Changing an antibody Fv against a DUF2442 protein

The starting design is an antibody Fv that sits with both chains against its target, a DUF2442 domain-containing protein from Pseudomonadota. All structures and binding changes here are computational predictions, not experimental observations.

Starting design: VH: EVQLVESGGGLVQPKGSLKLSCAASGFTLKYYAMNWVRQAPGKGLEWVARIKSYVEDYVTYYADSVKDRFTISRDDSQSMLYLQMNNLKTEDTAMYYCVRSFFEYWGQGTSVTVSS VL: DIQMTQSPASLSASVGETVTITCRASGNIDNQLAWFQQKQGKSPQLLVYNAKYLLDGVPSRFSGSGSGTQYSLKINSLQPEDFGSYYCQHDSDSSSTFGGGTKLEIK

Target: MTISAKNVYFEKDCMWVELSDARTIGVPLVWFPRLVGASLEQLNQYELSPRGIHWDNLNEDISVEGLLKGQGDFGIFSKQSA

A model of the two together, with the target as the first chain:
């Protein structure tokens, strides 16, 4: 069973992704540098596919599987230092 | 640690063929688009080709200068990226770099010389 | 396709000086521009992404600016390790284009 994104919205410094298994996850925008600094209008121009979230306007493609494993554009983000 | 290690460069005659390899480690290749970038001796950087991740069905793109002569491919299960170069020309002489999707990691390059 | 025009092609400066390298795009690229440094005999290294954000570990004496079609990389108080070549880059879904490069040499 493949988990997909059903809806995406943005609040503060986070992207919120509603998943096909009824979870909603919050992801810091800094995980995806190409989204940082974009206007809300640009961020809302995404398209959903069975496997990912895509921004042709920002040249960003995000794997939902990768997102669930903590994968960001520059690598895996770990817990911040205590 | 992310590492990209290119291999397969060498001396080849015009109209010849060569296949470059890039071994990726320290990250899960399947989630990243991958690029080849080249640099002729004493010259600037030139993007050559891209292959998207499995998320975009491995769609490929090529610079006009290499279109129909070069083929980018990948094997995610073995963490390998390839560039098949056919009908080589002297202007293809360059250092070839394997580059991850956001250009944040580059290999050390492999040298290709196309000369009679 | 977007073309990138980078200037100057070469630049001589002394340690401690401030320099600016410019890059002009043939059309609006909406800050989708990166800057790279390449030292002699080494692979390029990413310095700036999205026109103005520094990659972690890049010294704060580097700064990127610009919008639309015109972008700049500024290096304040040059250090000996800053000499080398610099490239701007516009990256799109289907292609990528580098500027012609700027050689920054010690005066």
């Amino acid at each position: 069973m493949t988990i997909s994104a059903k809806n995406v919205y943005f609040e503060k410094d986070c992207m919120w992704v509603e998943l096909s298994d009824a979870r909603t996850i919050g992801v810091p925008l800094v995980w995806f540098p190409r989204l940082v600094g974009a206007s809300l209008e640009q961020l809302n121009q995404y398209e959903l596919s069975p496997r990912g979230i895509h921004w042709d306007n920002l040249n960003e493609d995000i794997s939902v599987e990768g997102l669930l494993k903590g994968q960001g554009d520059f690598g895996i983000f770990s817990k911040q230092s205590a | 640690e992310v590492q990209l290690v290119e291999s397969g460069g060498g001396l080849v005659q015009p109209k010849g063929s060569l296949k470059l390899s890039c071994a990726a480690s320290g990250f899960t290749l399947k989630y990243y688009a991958m690029n080849w970038v080249r640099q002729a001796p004493g010259k600037g950087l030139e993007w050559v080709a891209r292959i998207k991740s499995y998320v975009e069905d491995y769609v490929t793109y090529y610079a006009d200068s290499v279109k129909d002569r070069f083929t980018i491919s990948r094997d995610d299960s073995q963490s390998m990226l390839y560039l098949q170069m056919n009908n080589l020309k002297t202007e293809d002489t360059a250092m070839y770099y394997c580059v991850r999707s956001f250009f944040e990691y580059w290999g050390q390059g492999t040298s290709v010389t196309v000369s009679s | 396709d977007i073309q990138m025009t980078q200037s100057p092609a070469s630049l001589s400066a002394s340690v401690g000086e401030t320099v600016t390298i410019t890059c002009r795009a043939s059309g609006n690229i909406d800050n989708q521009l990166a800057w790279f440094q390449q030292k002699q005999g080494k692979s390029p290294q990413l310095l700036v992404y999205n026109a103005k954000y520094l990659l972690d570990g890049v010294p704060s004496r580097f700064s990127g600016s610009g919008s639309g079609t015109q972008y700049s990389l500024k290096i304040n108080s040059l250090q000996p390790e800053d000499f080398g070549s610099y490239y701007c880059q516009h990256d799109s879904d289907s292609s990528s284009t580098f500027g012609g490069g700027t050689k920054l040499e010690i005066k």

Numbering runs sequentially along each chain, and antibody residues are marked heavy or light. Heavy Lys30, Tyr31 and Tyr54 converge on target Glu65, heavy Lys52 and Glu56 lie by target Asp61, and the third heavy loop meets target Arg34, Asp73 and Phe74. The light chain covers target Pro33 to Gly37 and reaches target Asn57 and Asn59. Each mutant is made from, and compared with, the parent sequence, meaning the best design so far.

What does light Asn50Asp do? It brings a large predicted loss. The asparagine hydrogen-bonds to the backbone of target Pro33, and aspartate cannot donate such a bond. That may be the cause, but the mutant cannot be placed reliably on the target.

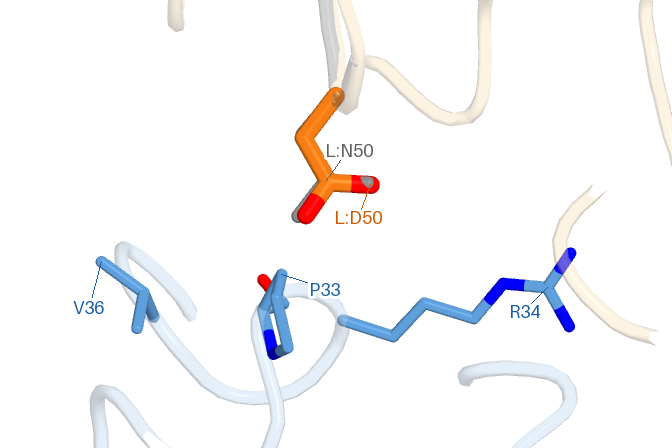
Light Asn50Asp is overlaid on the parent's pose, with the old side chain gray, the new one orange, and target Pro33, Arg34 and Val36 blue. Here and below, any dashes link polar atoms that lie close in one sampled model; the text follows the consensus of the predictions, so the two can differ.

How does light Gln32Glu fare? Predicted affinity falls sharply. The glutamine bonds to the backbone of target Asn57, and an acid probably makes a poor substitute for that amide. The mutant's position is too uncertain to reveal new contacts.

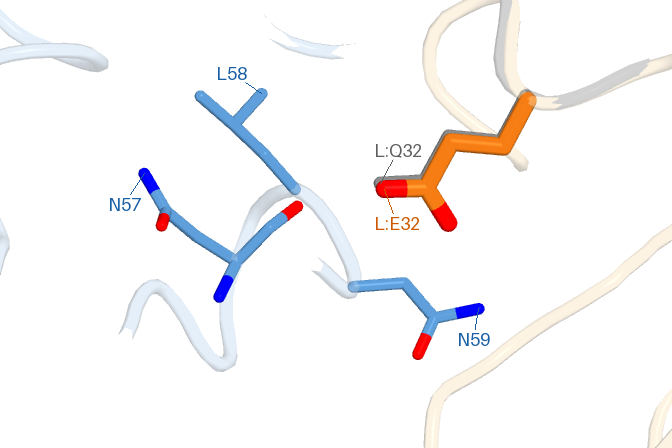
Light Gln32Glu is overlaid on the parent's pose beside target Asn57, Leu58 and Asn59.

What follows from heavy Tyr54Leu/Arg100Gly/Phe102Arg? The combination is predicted to diminish binding. Leucine still rests against target Arg51 but loses the tyrosine's hydrogen bonds, including those to target Ser63 and Glu65. Glycine gives up a bond to the backbone of target Asp73. The new arginine pairs with target Glu60 but comes close to the positive target Arg34. The antibody also shifts, and no single change can be blamed.

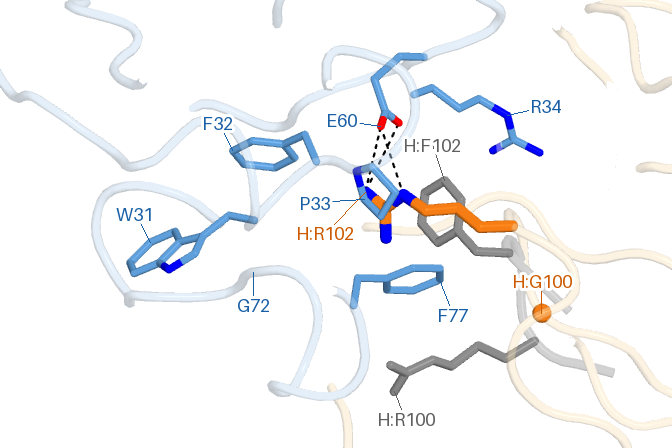
Heavy Phe102Arg and Arg100Gly appear with target residues including Pro33, Arg34, Glu60 and Gly72.

What about heavy Arg100Lys/Phe102Val with light Tyr53Asn? This mutant gives a predicted gain and becomes the parent sequence. Lysine keeps the bond to the backbone of target Asp73, valine stays against target Arg34 and Asp73 while leaving Glu60, and asparagine only grazes target Val36 and Gly37, where the tyrosine lay. Heavy Thr28 replaces heavy Tyr32 in bonding to target Gln71, and heavy Tyr105 replaces light Tyr49 against target Phe74. Smaller side chains may let the interface settle differently, though their separate effects are unclear.

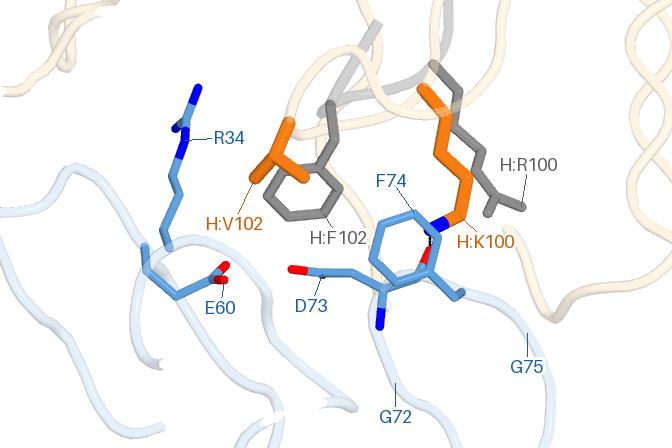
Heavy Phe102Val and Arg100Lys are shown with target Arg34, Glu60, Asp73 and Phe74.

How does heavy Lys30Tyr/Tyr54Glu compare? Predicted affinity falls. Heavy position 30 trades a salt bridge with target Glu65 for a hydrogen bond to target Arg51. The new glutamate pairs with that arginine too, but drops the bonds to target Ser63 and Glu65. Losing partners for target Glu65 plausibly outweighs the new contacts.

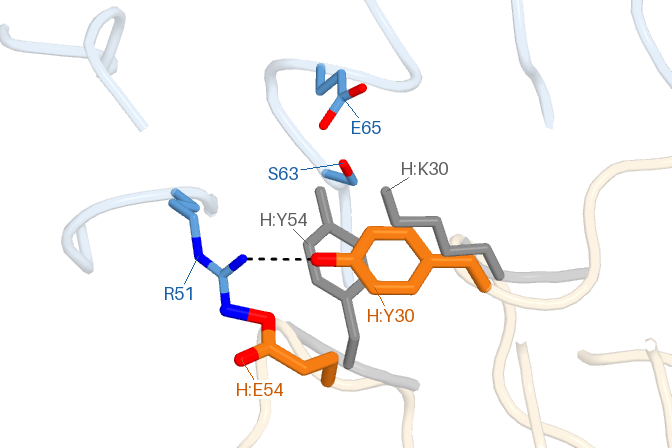
Heavy Tyr54Glu and Lys30Tyr are drawn with target Arg51, Ser63 and Glu65.

What happens with heavy Tyr105Trp and light Asp91Ser? The result is a predicted loss. The aspartate forms a salt bridge with target Arg34 and a hydrogen bond with target Asn59, whereas the short, neutral serine hardly reaches either. Tryptophan, despite its size, makes less contact with target Phe74 than tyrosine does. Either change could be responsible.

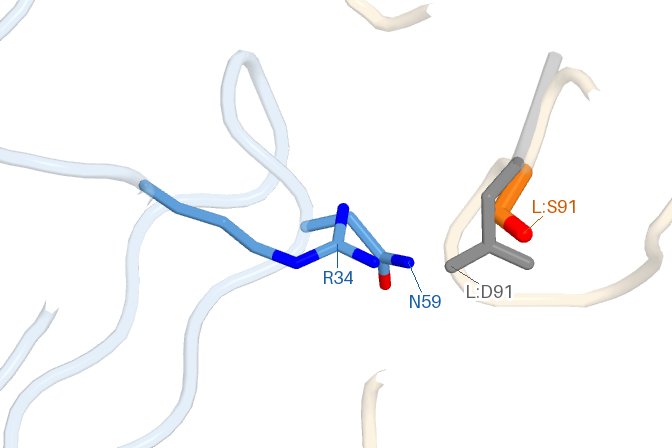
Light Asp91Ser appears beside target Arg34 and Asn59.

What comes of heavy Gly26Arg/Tyr31Leu with light Leu55Asp? Together they are predicted to diminish binding. Heavy Leu31 remains against target Glu65, Gly66 and Gln71, but lacks the tyrosine's hydrogen bond to that glutamate and its contact with target Ser63 and Lys69. Light position 55 exchanges nonpolar contact with target Phe74 for a salt bridge to target Lys79. The arginine finds no lasting partner where glycine skimmed target Ile76. The new charge pair apparently cannot repay the lost packing.

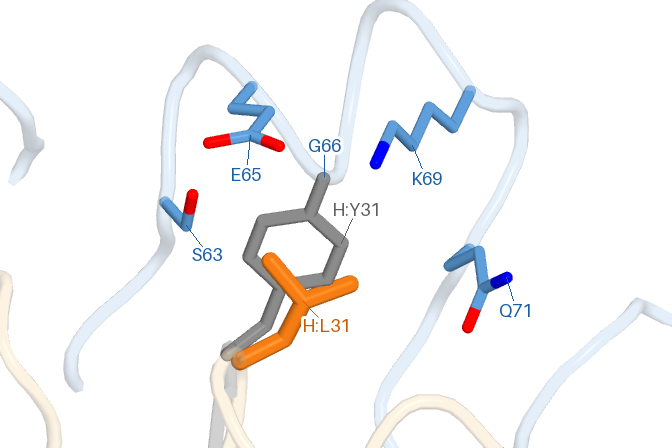
Heavy Tyr31Leu is shown with target Ser63, Glu65, Gly66, Lys69 and Gln71.

Where does heavy Lys30Tyr with light Asn53Tyr lead? It leads to a predicted loss. Light Tyr53 again lies against target Val36 and Gly37, but heavy Tyr30 only brushes target Glu65. Both mutants carrying heavy Lys30Tyr lose the same salt bridge, which suggests that it matters, although neither isolates the change.

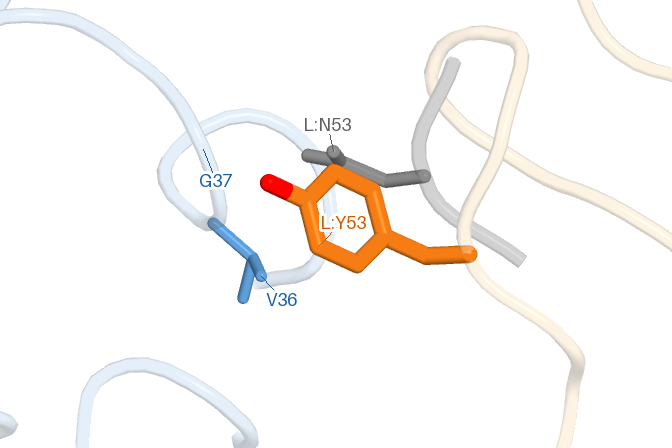
Light Asn53Tyr is drawn beside target Val36 and Gly37.

What is the effect of heavy Tyr31Arg/Tyr105Leu with light Ser92Asp? Predicted affinity falls steeply. In the parent sequence, heavy Tyr31 covers the patch around target Glu65, heavy Tyr105 meets target Phe74, and the backbone of light Ser92 bonds to target Asn59. No dependable arrangement emerges for the mutant, so contacts cannot explain the result.

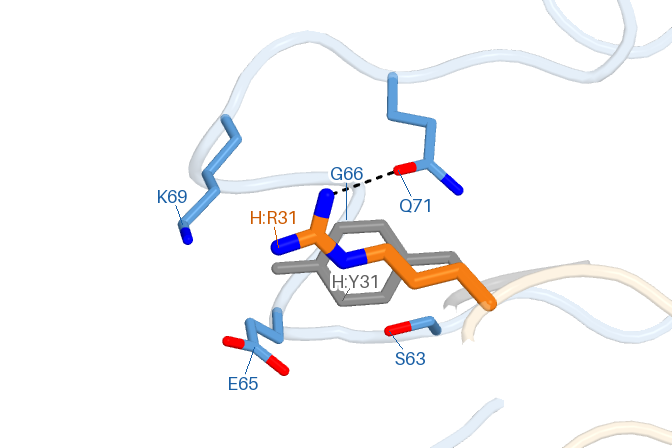
Heavy Tyr31Arg appears with target Ser63, Glu65, Gly66, Lys69 and Gln71.

How does heavy Tyr32Arg/Glu56Asp turn out? It gives a predicted loss. Arginine forms a salt bridge with target Asp73 in place of the tyrosine's bond to the backbone of target Gly72. Aspartate keeps a hydrogen bond to target His54 but packs less against it, and still holds a negative charge near target Asp61. Heavy Tyr54 and light Asn50 also lose hydrogen bonds, so the cost may lie partly beyond the changed sites.

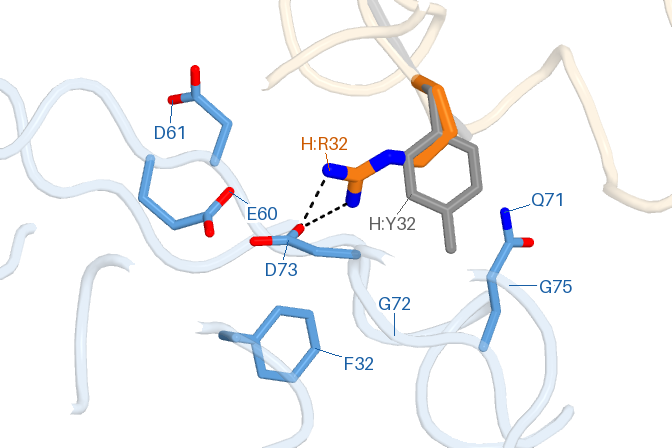
Heavy Tyr32Arg is shown among target residues including Gln71, Gly72 and Asp73.

What does light Tyr49Leu do? Predicted affinity rises, and the change joins the parent sequence. At this framework position tyrosine contacts target Pro33, while leucine lies against both target Pro33 and Arg34. A compact, branched side chain seems to fit the proline ring and the nonpolar stem of the arginine better.

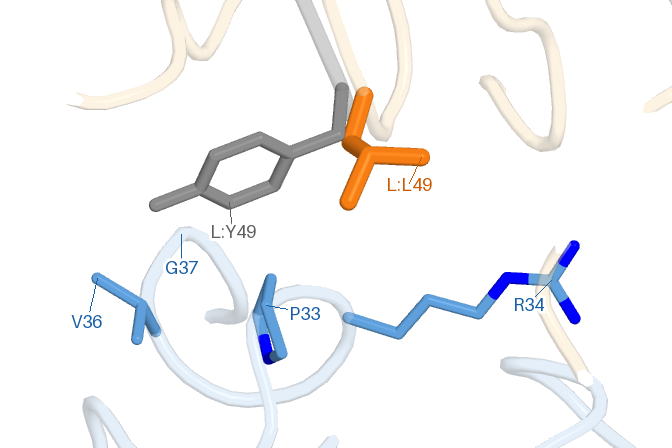
Light Tyr49Leu is drawn with target Pro33, Arg34, Val36 and Gly37.

What about heavy Tyr31Phe/Val102Asp with light Gln32Tyr? The predicted loss is large. Phenylalanine keeps most of the ring's contacts but has no hydroxyl for target Glu65. Aspartate bonds through its backbone to target Arg34, yet puts a negative charge beside target Asp73, where valine was neutral. Light Tyr32 swaps the bond to the backbone of target Asn57 for one to target Gln42. The antibody shifts and heavy Lys100 loses its bond to target Asp73, perhaps through repulsion and added bulk together.

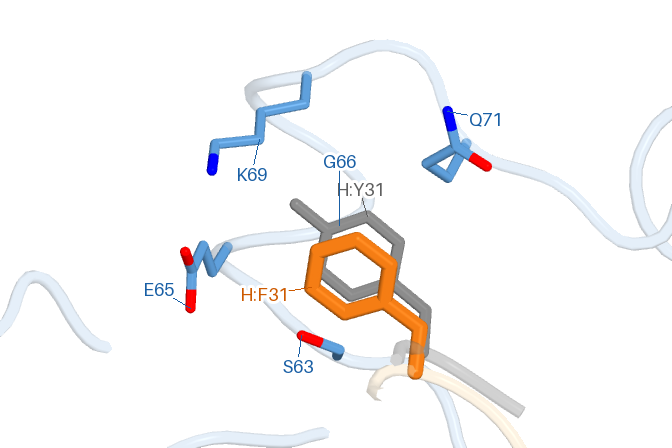
Heavy Tyr31Phe appears beside target Ser63, Glu65, Gly66, Lys69 and Gln71.

How does heavy Tyr105Glu fare? It is predicted to diminish binding. Tyrosine rests against target Phe74, whereas glutamate makes no stable contact. A charged group is probably a poor partner for that nonpolar ring.

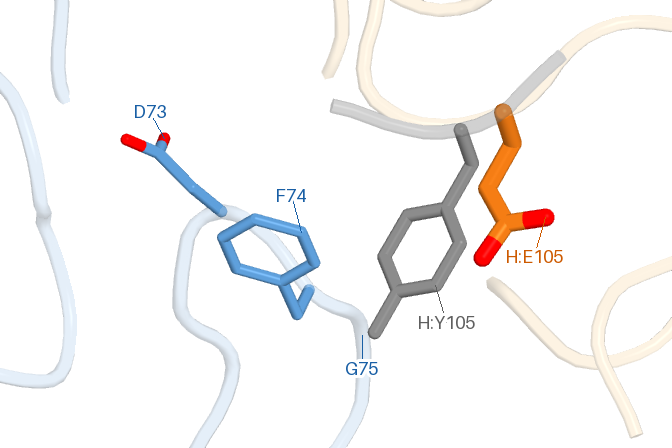
Heavy Tyr105Glu is shown with target Asp73, Phe74 and Gly75.

What follows from light Leu55Phe? Predicted affinity falls. Leucine sits against target Phe74, but phenylalanine loses that contact and merely grazes target Pro33. Farther off, heavy Tyr54 loses its bond to target Ser63. Taken with the earlier aspartate here, this suggests that both shape and nonpolar character count.

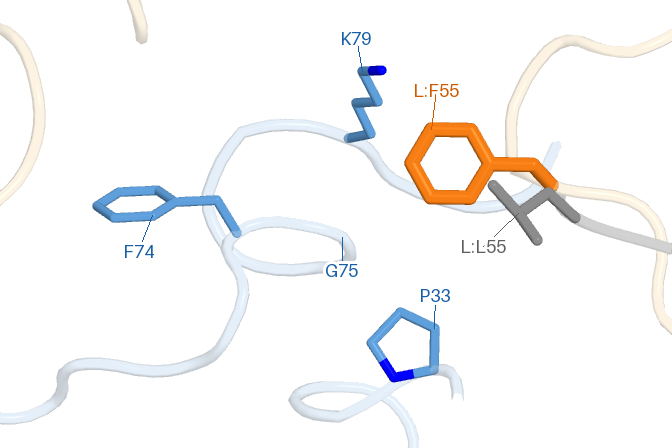
Light Leu55Phe is drawn with target Pro33, Phe74, Gly75 and Lys79.

What happens with heavy Glu56Arg and light Asp56Asn? The pair is predicted to boost binding, and both changes are kept. Arginine turns a like-charge approach to target Asp61 into salt bridges with target Asp56 and Asp61, while staying against target His54. Where light Asp56 had no steady partner, asparagine lies along target Ile76, Phe77 and Ser78, bonding to that serine and to the backbone of target Gly75 and Ile76. Heavy Lys100 also gains a salt bridge with target Asp73. Either change, or both, could account for the predicted gain.

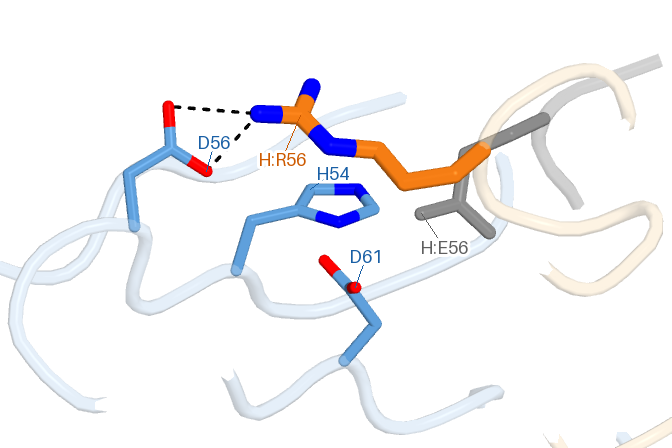
Heavy Glu56Arg appears with target His54, Asp56 and Asp61.

The best design overall carries heavy Glu56Arg/Arg100Lys/Phe102Val and light Tyr49Leu/Tyr53Asn/Asp56Asn. It shows a large predicted gain over the start, and its interface is modelled with confidence.

Final design: VH: EVQLVESGGGLVQPKGSLKLSCAASGFTLKYYAMNWVRQAPGKGLEWVARIKSYVRDYVTYYADSVKDRFTISRDDSQSMLYLQMNNLKTEDTAMYYCVKSVFEYWGQGTSVTVSS VL: DIQMTQSPASLSASVGETVTITCRASGNIDNQLAWFQQKQGKSPQLLVLNAKNLLNGVPSRFSGSGSGTQYSLKINSLQPEDFGSYYCQHDSDSSSTFGGGTKLEIK

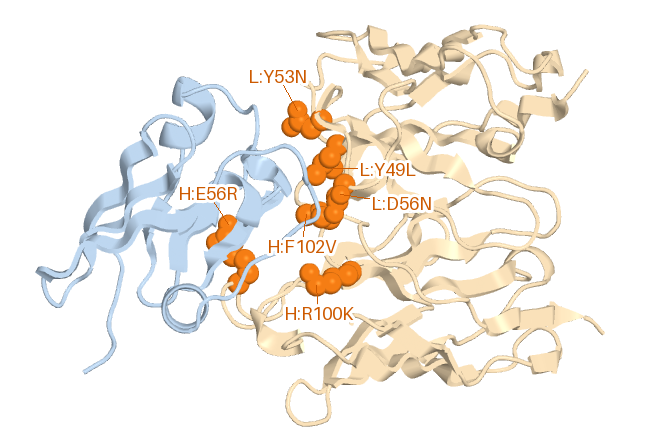
The whole final complex has the target in pale blue and the antibody in pale orange, with side chains that differ from the start as orange spheres.

Against this target, the predictions favor positive side chains at particular acidic sites: heavy Lys30 at target Glu65, heavy Lys52 and Arg56 around target Asp61, and heavy Lys100 at target Asp73. They favor tyrosines at heavy 31 and 54, which offer both packing and hydrogen bonds near target Ser63 and Glu65. Neutral amides at light 32, 50 and 56 suit the target's exposed backbone, while light Asp91 supplies an acid for target Arg34. Modest nonpolar side chains at heavy 102 and light 49 and 55 fit around target Pro33, Arg34, Ile76 and Phe77. Many of these preferences are inferred from combined changes or contacts alone.

The clearest things to avoid, each a predicted loss on its own, are acids at light 32, light 50 or heavy 105, and phenylalanine at light 55. Positive charge also needs the right location, since the mutants with arginine at heavy 26, 31, 32 or 102 are all predicted to diminish binding. A new salt bridge appears to be a poor trade when it costs existing packing and hydrogen bonds.